Our target was the phosphatase YniC from Pasteurellaceae, or possibly one domain of it. The site combined helical residues with neighbouring loops, and the binder was a helical miniprotein of 72 residues.

The target sequence: MKFQAVIFDMDGVLIDSEPFWKQAGVEVFGQIGIPVSLQEMQELTGMPALGIVKTVYQRYQQMPVPVEEMVKRMNDCAISMILENKPLMPNVPETLEKLTALGCKLAVASASPRYLLEQITERCGIASYFQYLSSATELDYNKPHPQVYLHAAQQLGVESQACLGVEDSVLGMTAVKAASMRCAVIPAPVERKDPRWALADYQLEQLAQIPEICA

The starting binder: SFEEEFRRVFTEGIREAFKLGGEDAIEAIYYLLELLEELWELANSGDFSDEELIRLLRDYYREFRRFRRRFR

Here is the predicted structure of the unmutated complex.
Amino acid sequence: MKFQAVIFDMDGVLIDSEPFWKQAGVEVFGQIGIPVSLQEMQELTGMPALGIVKTVYQRYQQMPVPVEEMVKRMNDCAISMILENKPLMPNVPETLEKLTALGCKLAVASASPRYLLEQITERCGIASYFQYLSSATELDYNKPHPQVYLHAAQQLGVESQACLGVEDSVLGMTAVKAASMRCAVIPAPVERKDPRWALADYQLEQLAQIPEICA
Amino acid sequence: SFEEEFRRVFTEGIREAFKLGGEDAIEAIYYLLELLEELWELANSGDFSDEELIRLLRDYYREFRRFRRRFR
Repeated sequence: MKFQAVIFDMDGVLIDSEPFWKQAGVEVFGQIGIPVSLQEMQELTGMPALGIVKTVYQRYQQMPVPVEEMVKRMNDCAISMILENKPLMPNVPETLEKLTALGCKLAVASASPRYLLEQITERCGIASYFQYLSSATELDYNKPHPQVYLHAAQQLGVESQACLGVEDSVLGMTAVKAASMRCAVIPAPVERKDPRWALADYQLEQLAQIPEICA
Repeated sequence: SFEEEFRRVFTEGIREAFKLGGEDAIEAIYYLLELLEELWELANSGDFSDEELIRLLRDYYREFRRFRRRFR
């Protein structure tokens, strides 16, 4: 087998979480009388929750609830929706089964807190595939710093050069390559022509292609 | 072409940023990504020739290198 370990990002690779962030924003702002639309939330995609709240408050010239409390409400709402809906990306269980059958060690490397990684992987029925869940919130740096990937590799007992990192973002790809790993990216269709993907070792259309790379 | 040069500059810039180490590398990477994102948007606008985009890319990379020197 070509790789001893495969280390996955969670959001956008294993879990289709983006729609729930947008829905959560619409919901929690609506509860306090700010009628933000789904389109407005989509325009703010990629911004941290704190930035989203500040931008909406500035745009609507209101601050009915402290910013930090709104961030918490958005997070709680999105998390609740994700746990209820169990939104696996396509072909996730099949891919993880094939990699396990090849003898690959599997881990997650994510910006999300550990408890969330545990809850989401358990509720989606994929927790048993992973030997470790690496959370950047327990470390010194977030992506694009390689620390979350290096930590995952360390916990698996695998050298970086024998690891494949799987990502959907430029920042995540940068973190994988900075960790001295091989990188497969699965960009959203609208982003596939971004020349920055040239940093990756593999640009794929779907997760199901990963076992072929590892065989 | 502009896309080939963009890829070379991105790869080179990331490698150069990581030579700084720690938080300095991260800050330099964010700055580089911001500059290249602006240039990517210009390339997608259709308003510029490949030659113009390559010249802008080289100017942006010089700006990145000046920014990087403030750390080391």

The site ran from the target's Pro144, His145 and Pro146, across the stretch from Val170 to Ser180, to Pro195 through Asp201. The binder faced it with its first two helices. Every structure and outcome here was computed, and none was tested experimentally.

We began with p.Phe10Asp, in the binder's first helix, where phenylalanine lay against the target's Met173, Arg196 and Leu199. The mutation was predicted to impair binding. No reliable pose emerged, perhaps because a small, charged side chain could not stand in for a hydrophobic ring.

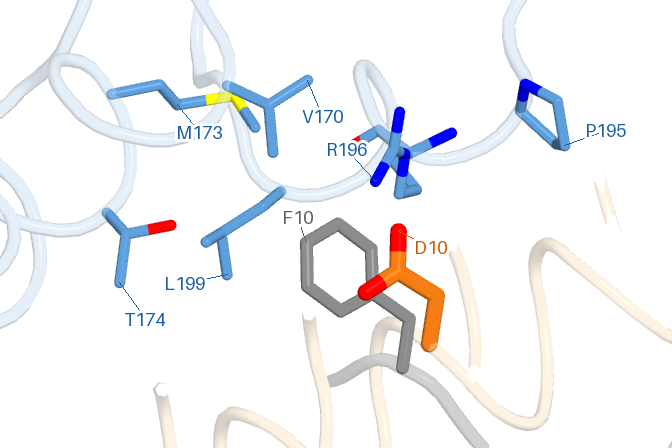
Here p.Phe10Asp is shown near Met173, Arg196 and Leu199, with the old side chain gray, the new one orange and target residues blue. In every panel, a dashed line is a polar contact in that particular model; a bond that most other predictions lack is treated as absent in the text.

Round two tried p.Gly21Glu, at a loop glycine with no stable target contact. Predicted affinity increased, and this became the working design. The glutamate also stayed clear of the target, but the binder's Arg7, Thr11 and Arg15 now reached Asp201, Lys177 and Ser180, respectively. The loop may have altered how the first helix sat.

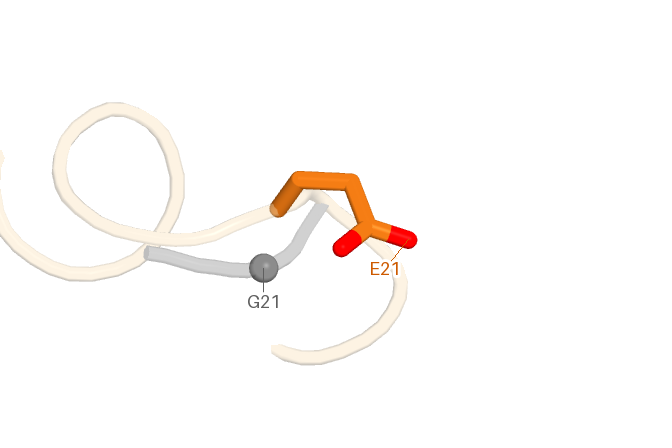
The site of p.Gly21Glu, with the old binder laid onto the new pose and no target residue close enough to draw.

Next came p.Ile14Phe, in the first helix, where isoleucine touched the target's Thr174, Ala178 and Leu199. The predicted effect was probably negative. Phenylalanine kept Thr174 and Leu199 but lost Ala178, suggesting a poorer fit for the ring.

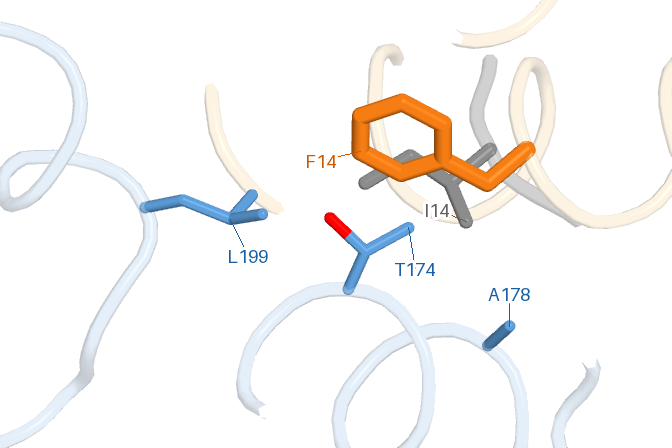
A view of p.Ile14Phe with Thr174, Ala178 and Leu199.

Round four combined p.Phe10Asn, p.Glu37Phe and p.Glu41Lys. By then Phe10 only grazed the target's Leu199, while in the second helix Glu37 rested on Pro195 and Glu41 brushed it. Predicted binding was greatly reduced. The model found no convincing pose, and no single mutation could be blamed.

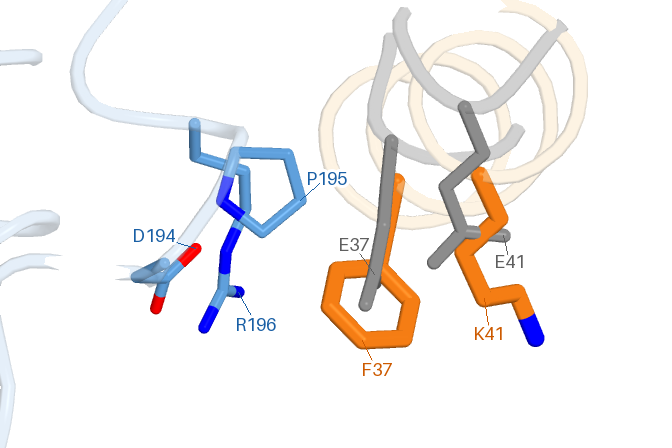
The mutations p.Glu37Phe and p.Glu41Lys beside Asp194, Pro195 and Arg196.

With p.Phe18Leu we came to a first-helix ring that covered the target's Pro144, His145, Pro146 and Ala178. This was predicted to be deleterious. Leucine retained only Pro146 and Ala178, and the pose shifted. The broad aromatic face probably spanned these prolines and the histidine better than a smaller side chain could.

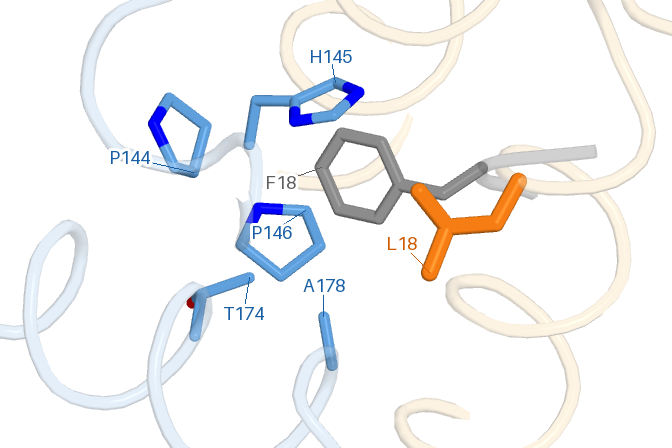
A view of p.Phe18Leu with Pro144, His145, Pro146 and Ala178.

Round six tested p.Leu36Arg, at a second-helix leucine lying against the target's Arg196 and Leu199. Predicted affinity decreased sharply. There was no trustworthy pose, plausibly because a long, positive side chain had entered a greasy spot beside another arginine.

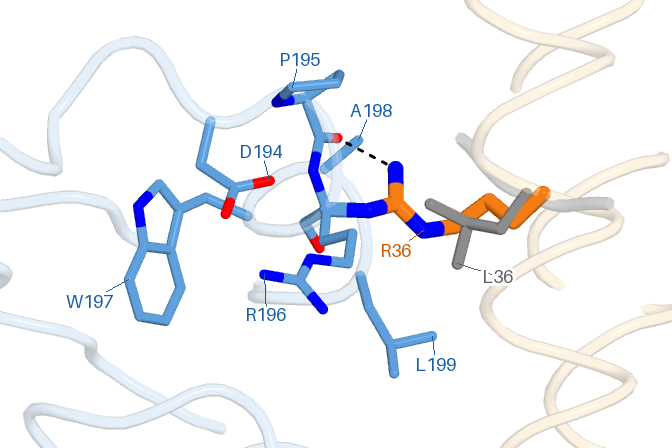
The surroundings of p.Leu36Arg, including Pro195, Arg196 and Leu199.

Then came p.Thr11Ser, p.Gly13Leu and p.Glu37Gly together. Thr11 had touched the target's Lys177, Glu37 had touched Pro195, and Gly13 had no lasting contact. The set was predicted to improve binding greatly, and all three were carried forward.

Ser11 skimmed Lys177 and Leu199, Gly37 skimmed Pro195 and Arg196, and Leu13 stayed off the target. The binder's Arg15 left Ser180, hydrogen-bonded to the backbone of Lys177 and leaned on Ala178, while Glu41 settled on Pro195 and Ile26 left Pro144. Smaller side chains may have eased the approach, or leucine may have steadied the helix, but their contributions could not be separated.

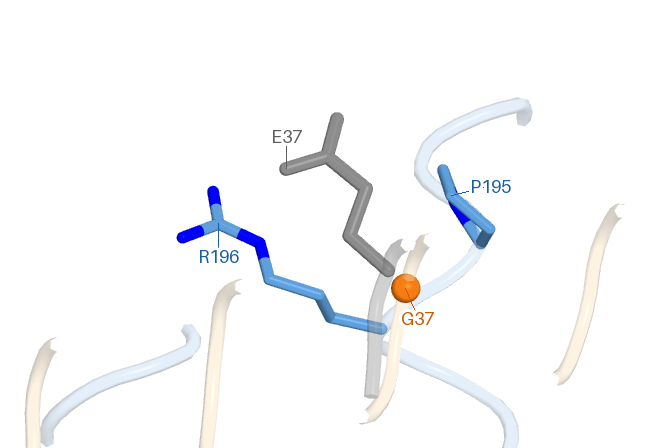
A view of p.Glu37Gly with Pro195 and Arg196.

Round eight returned to p.Ile14Phe on this new background, where isoleucine still met Thr174, Ala178 and Leu199. The predicted effect was strongly negative. Ala178 was again lost, and the binder's Ile29 came off Thr174, as though the ring crowded its surroundings.

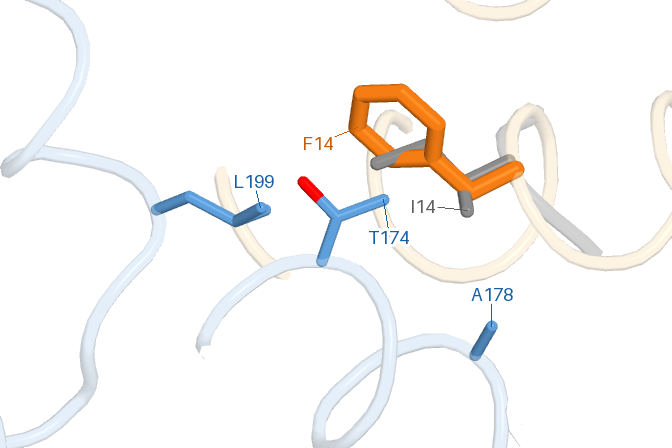
The mutation p.Ile14Phe among Thr174, Ala178 and Leu199.

Round nine paired p.Ile26Met with p.Leu35Ser, at second-helix positions that then had no consistent target contact. Predicted binding was improved, and both joined the working design. Met26 reached the target's Pro144, Ser35 made no stable contact, and the binder's Tyr30 left Leu171. Methionine's flexible reach was a plausible explanation, though it was never tested alone.

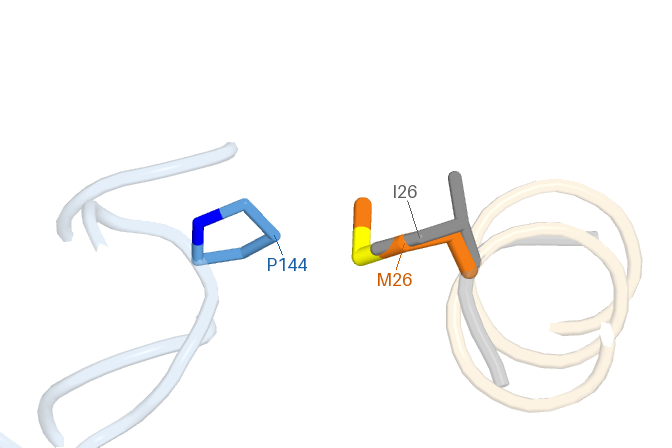
A view of p.Ile26Met with Pro144.

We next saw p.Phe10Leu, p.Ser11Asp and p.Phe18Met. Phe10 had grazed the target's Leu199, Ser11 had grazed Lys177 and Leu199, and Phe18 had covered Pro144 through Pro146 and Ala178. Together they were predicted to impair binding severely. No dependable pose remained. Losing both rings fitted the earlier results, although the aspartate could also have contributed.

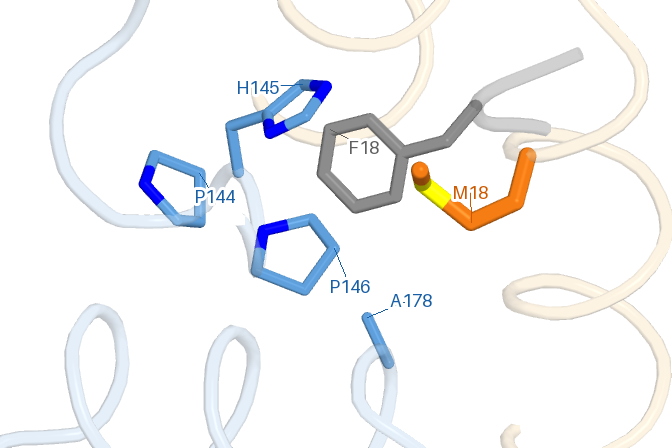
The site of p.Phe18Met, with Pro144, His145, Pro146 and Ala178.

Round eleven brought p.Arg7Lys and p.Ser11Pro. Arg7 had lain against the target's Leu199 and Asp201 and hydrogen-bonded to the backbone of Ala200, while Ser11 lightly touched Lys177 and Leu199. Predicted affinity decreased. Lys7 bonded to the backbones of Ala198 and Ala200 but lost arginine's packing, and Pro11 rested on Leu199. Either that loss or proline's strain on the helix could have been responsible.

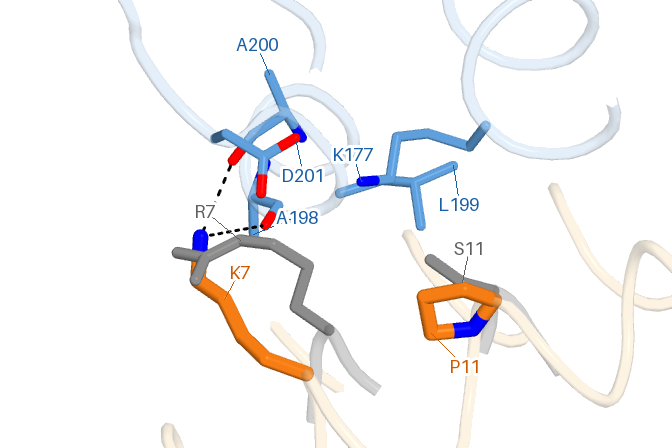
The mutations p.Arg7Lys and p.Ser11Pro near Lys177 and Ala198 through Asp201.

In round twelve, p.Glu3Val changed a first-helix residue with no regular target contact, and p.Leu36Ala shortened the side chain on Arg196 and Leu199. The pair was predicted to be neutral and was not kept. Val3 stayed off the target, and Ala36 held only Leu199. The binder's Phe6 and Phe10 now packed against Leu199, perhaps compensating.

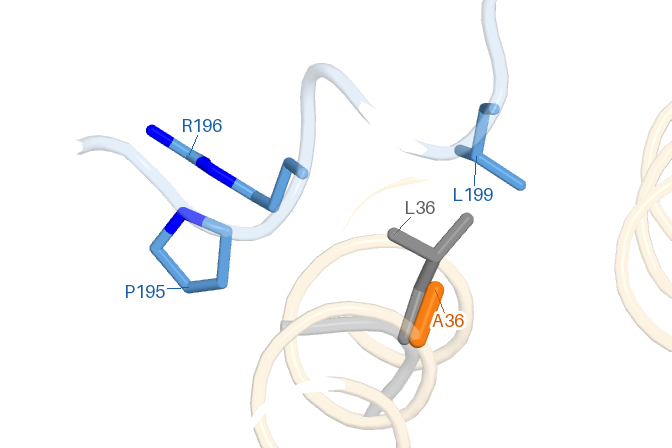
A view of p.Leu36Ala with Pro195, Arg196 and Leu199.

Round thirteen applied p.Ile14Phe to the current working design, again replacing the contact with Thr174, Ala178 and Leu199. Predicted binding was much reduced. The ring missed Ala178 as before, and the binder's Arg7 lost Asp201, again suggesting a mismatch in shape.

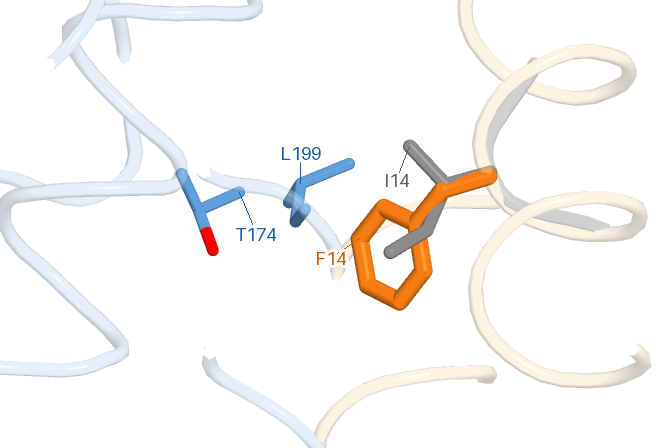
The mutation p.Ile14Phe with Thr174 and Leu199, the old binder laid onto the new pose.

Round fourteen combined p.Leu32Ala, p.Leu36Ala and p.Phe48Tyr. Leu36 had touched the target's Arg196 and Leu199, whereas Leu32, in the second helix, and Phe48, in a loop, had no steady contact. The predicted effect was negative. Ala36 kept Leu199, the other two stayed off the target, and Arg15 lost its hydrogen bond to Lys177. Since Ala36 had been tolerated alongside Val3, the other mutations may have disturbed the binder's own packing.

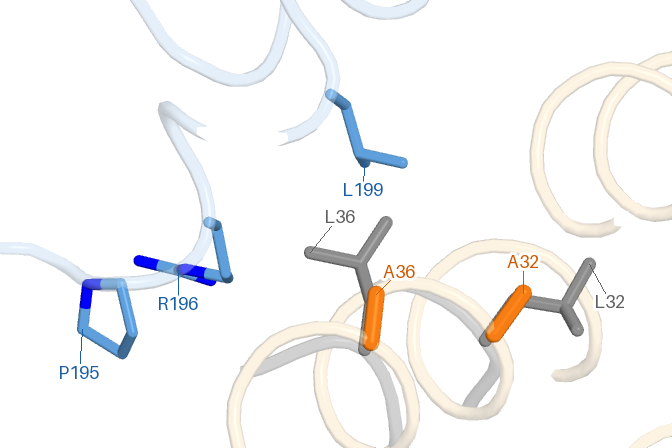
The mutations p.Leu36Ala and p.Leu32Ala, shown with Pro195, Arg196 and Leu199.

Round fifteen joined p.Glu4Asp, at a first-helix position without stable target contact, to p.Ile14Phe, at the isoleucine on Thr174, Ala178 and Leu199. This was predicted to be highly deleterious. Asp4 gained no contact and Phe14 again lacked Ala178. Given its earlier showings alone, phenylalanine was the likelier cause.

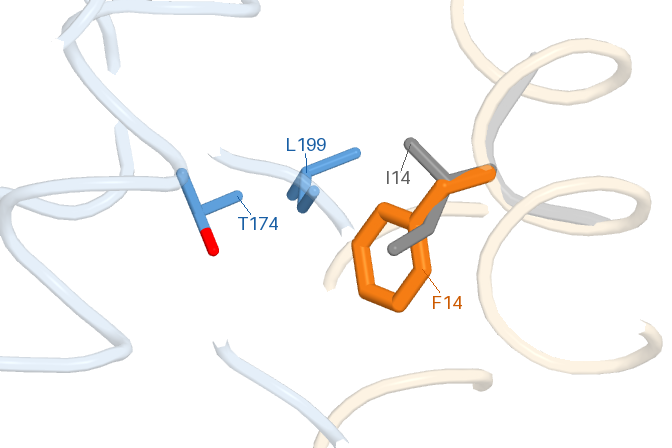
A view of p.Ile14Phe beside Thr174 and Leu199, with the old binder laid onto the new pose.

The best design was therefore the one from round nine, carrying p.Thr11Ser, p.Gly13Leu, p.Gly21Glu, p.Ile26Met, p.Leu35Ser and p.Glu37Gly. Its predicted binding was greatly improved over the start, and its interface was modelled with confidence.

Its sequence: SFEEEFRRVFSELIREAFKLEGEDAMEAIYYLLESLGELWELANSGDFSDEELIRLLRDYYREFRRFRRRFR

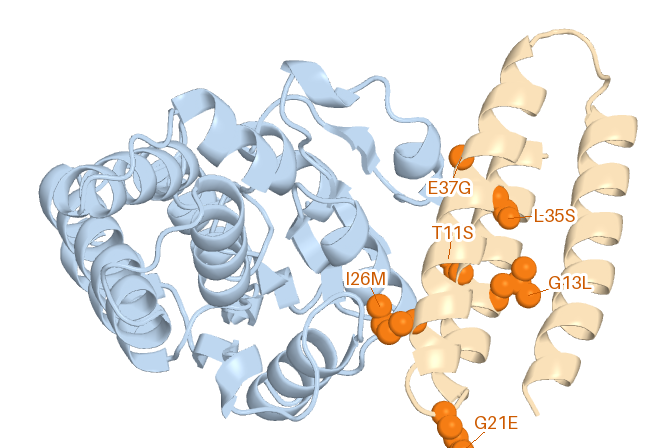
The whole final complex, with the target pale blue, the binder pale orange and side chains that differ from the start as orange spheres.

So what did this target want? The predictions favored a largely hydrophobic face, with the binder's branched Ile14 on Thr174, Ala178 and Leu199, and aromatic Phe18 across Pro144 through Pro146. They favored keeping Phe10, despite its slight final contact, and a nonpolar residue at binder position 36. Arg7 and Arg15 supplied hydrogen bonds to the target's backbone. Met26 on Pro144, and small residues at binder positions 11 and 37, were favored only as parts of combinations. The binder's Phe6, Ile29, Leu33 and Trp40 also packed on the target but were never varied.

The predictions argued against aspartate at binder position 10, phenylalanine at 14, shrinking the ring at 18, arginine at 36 and, less certainly, lysine at 7 together with proline at 11.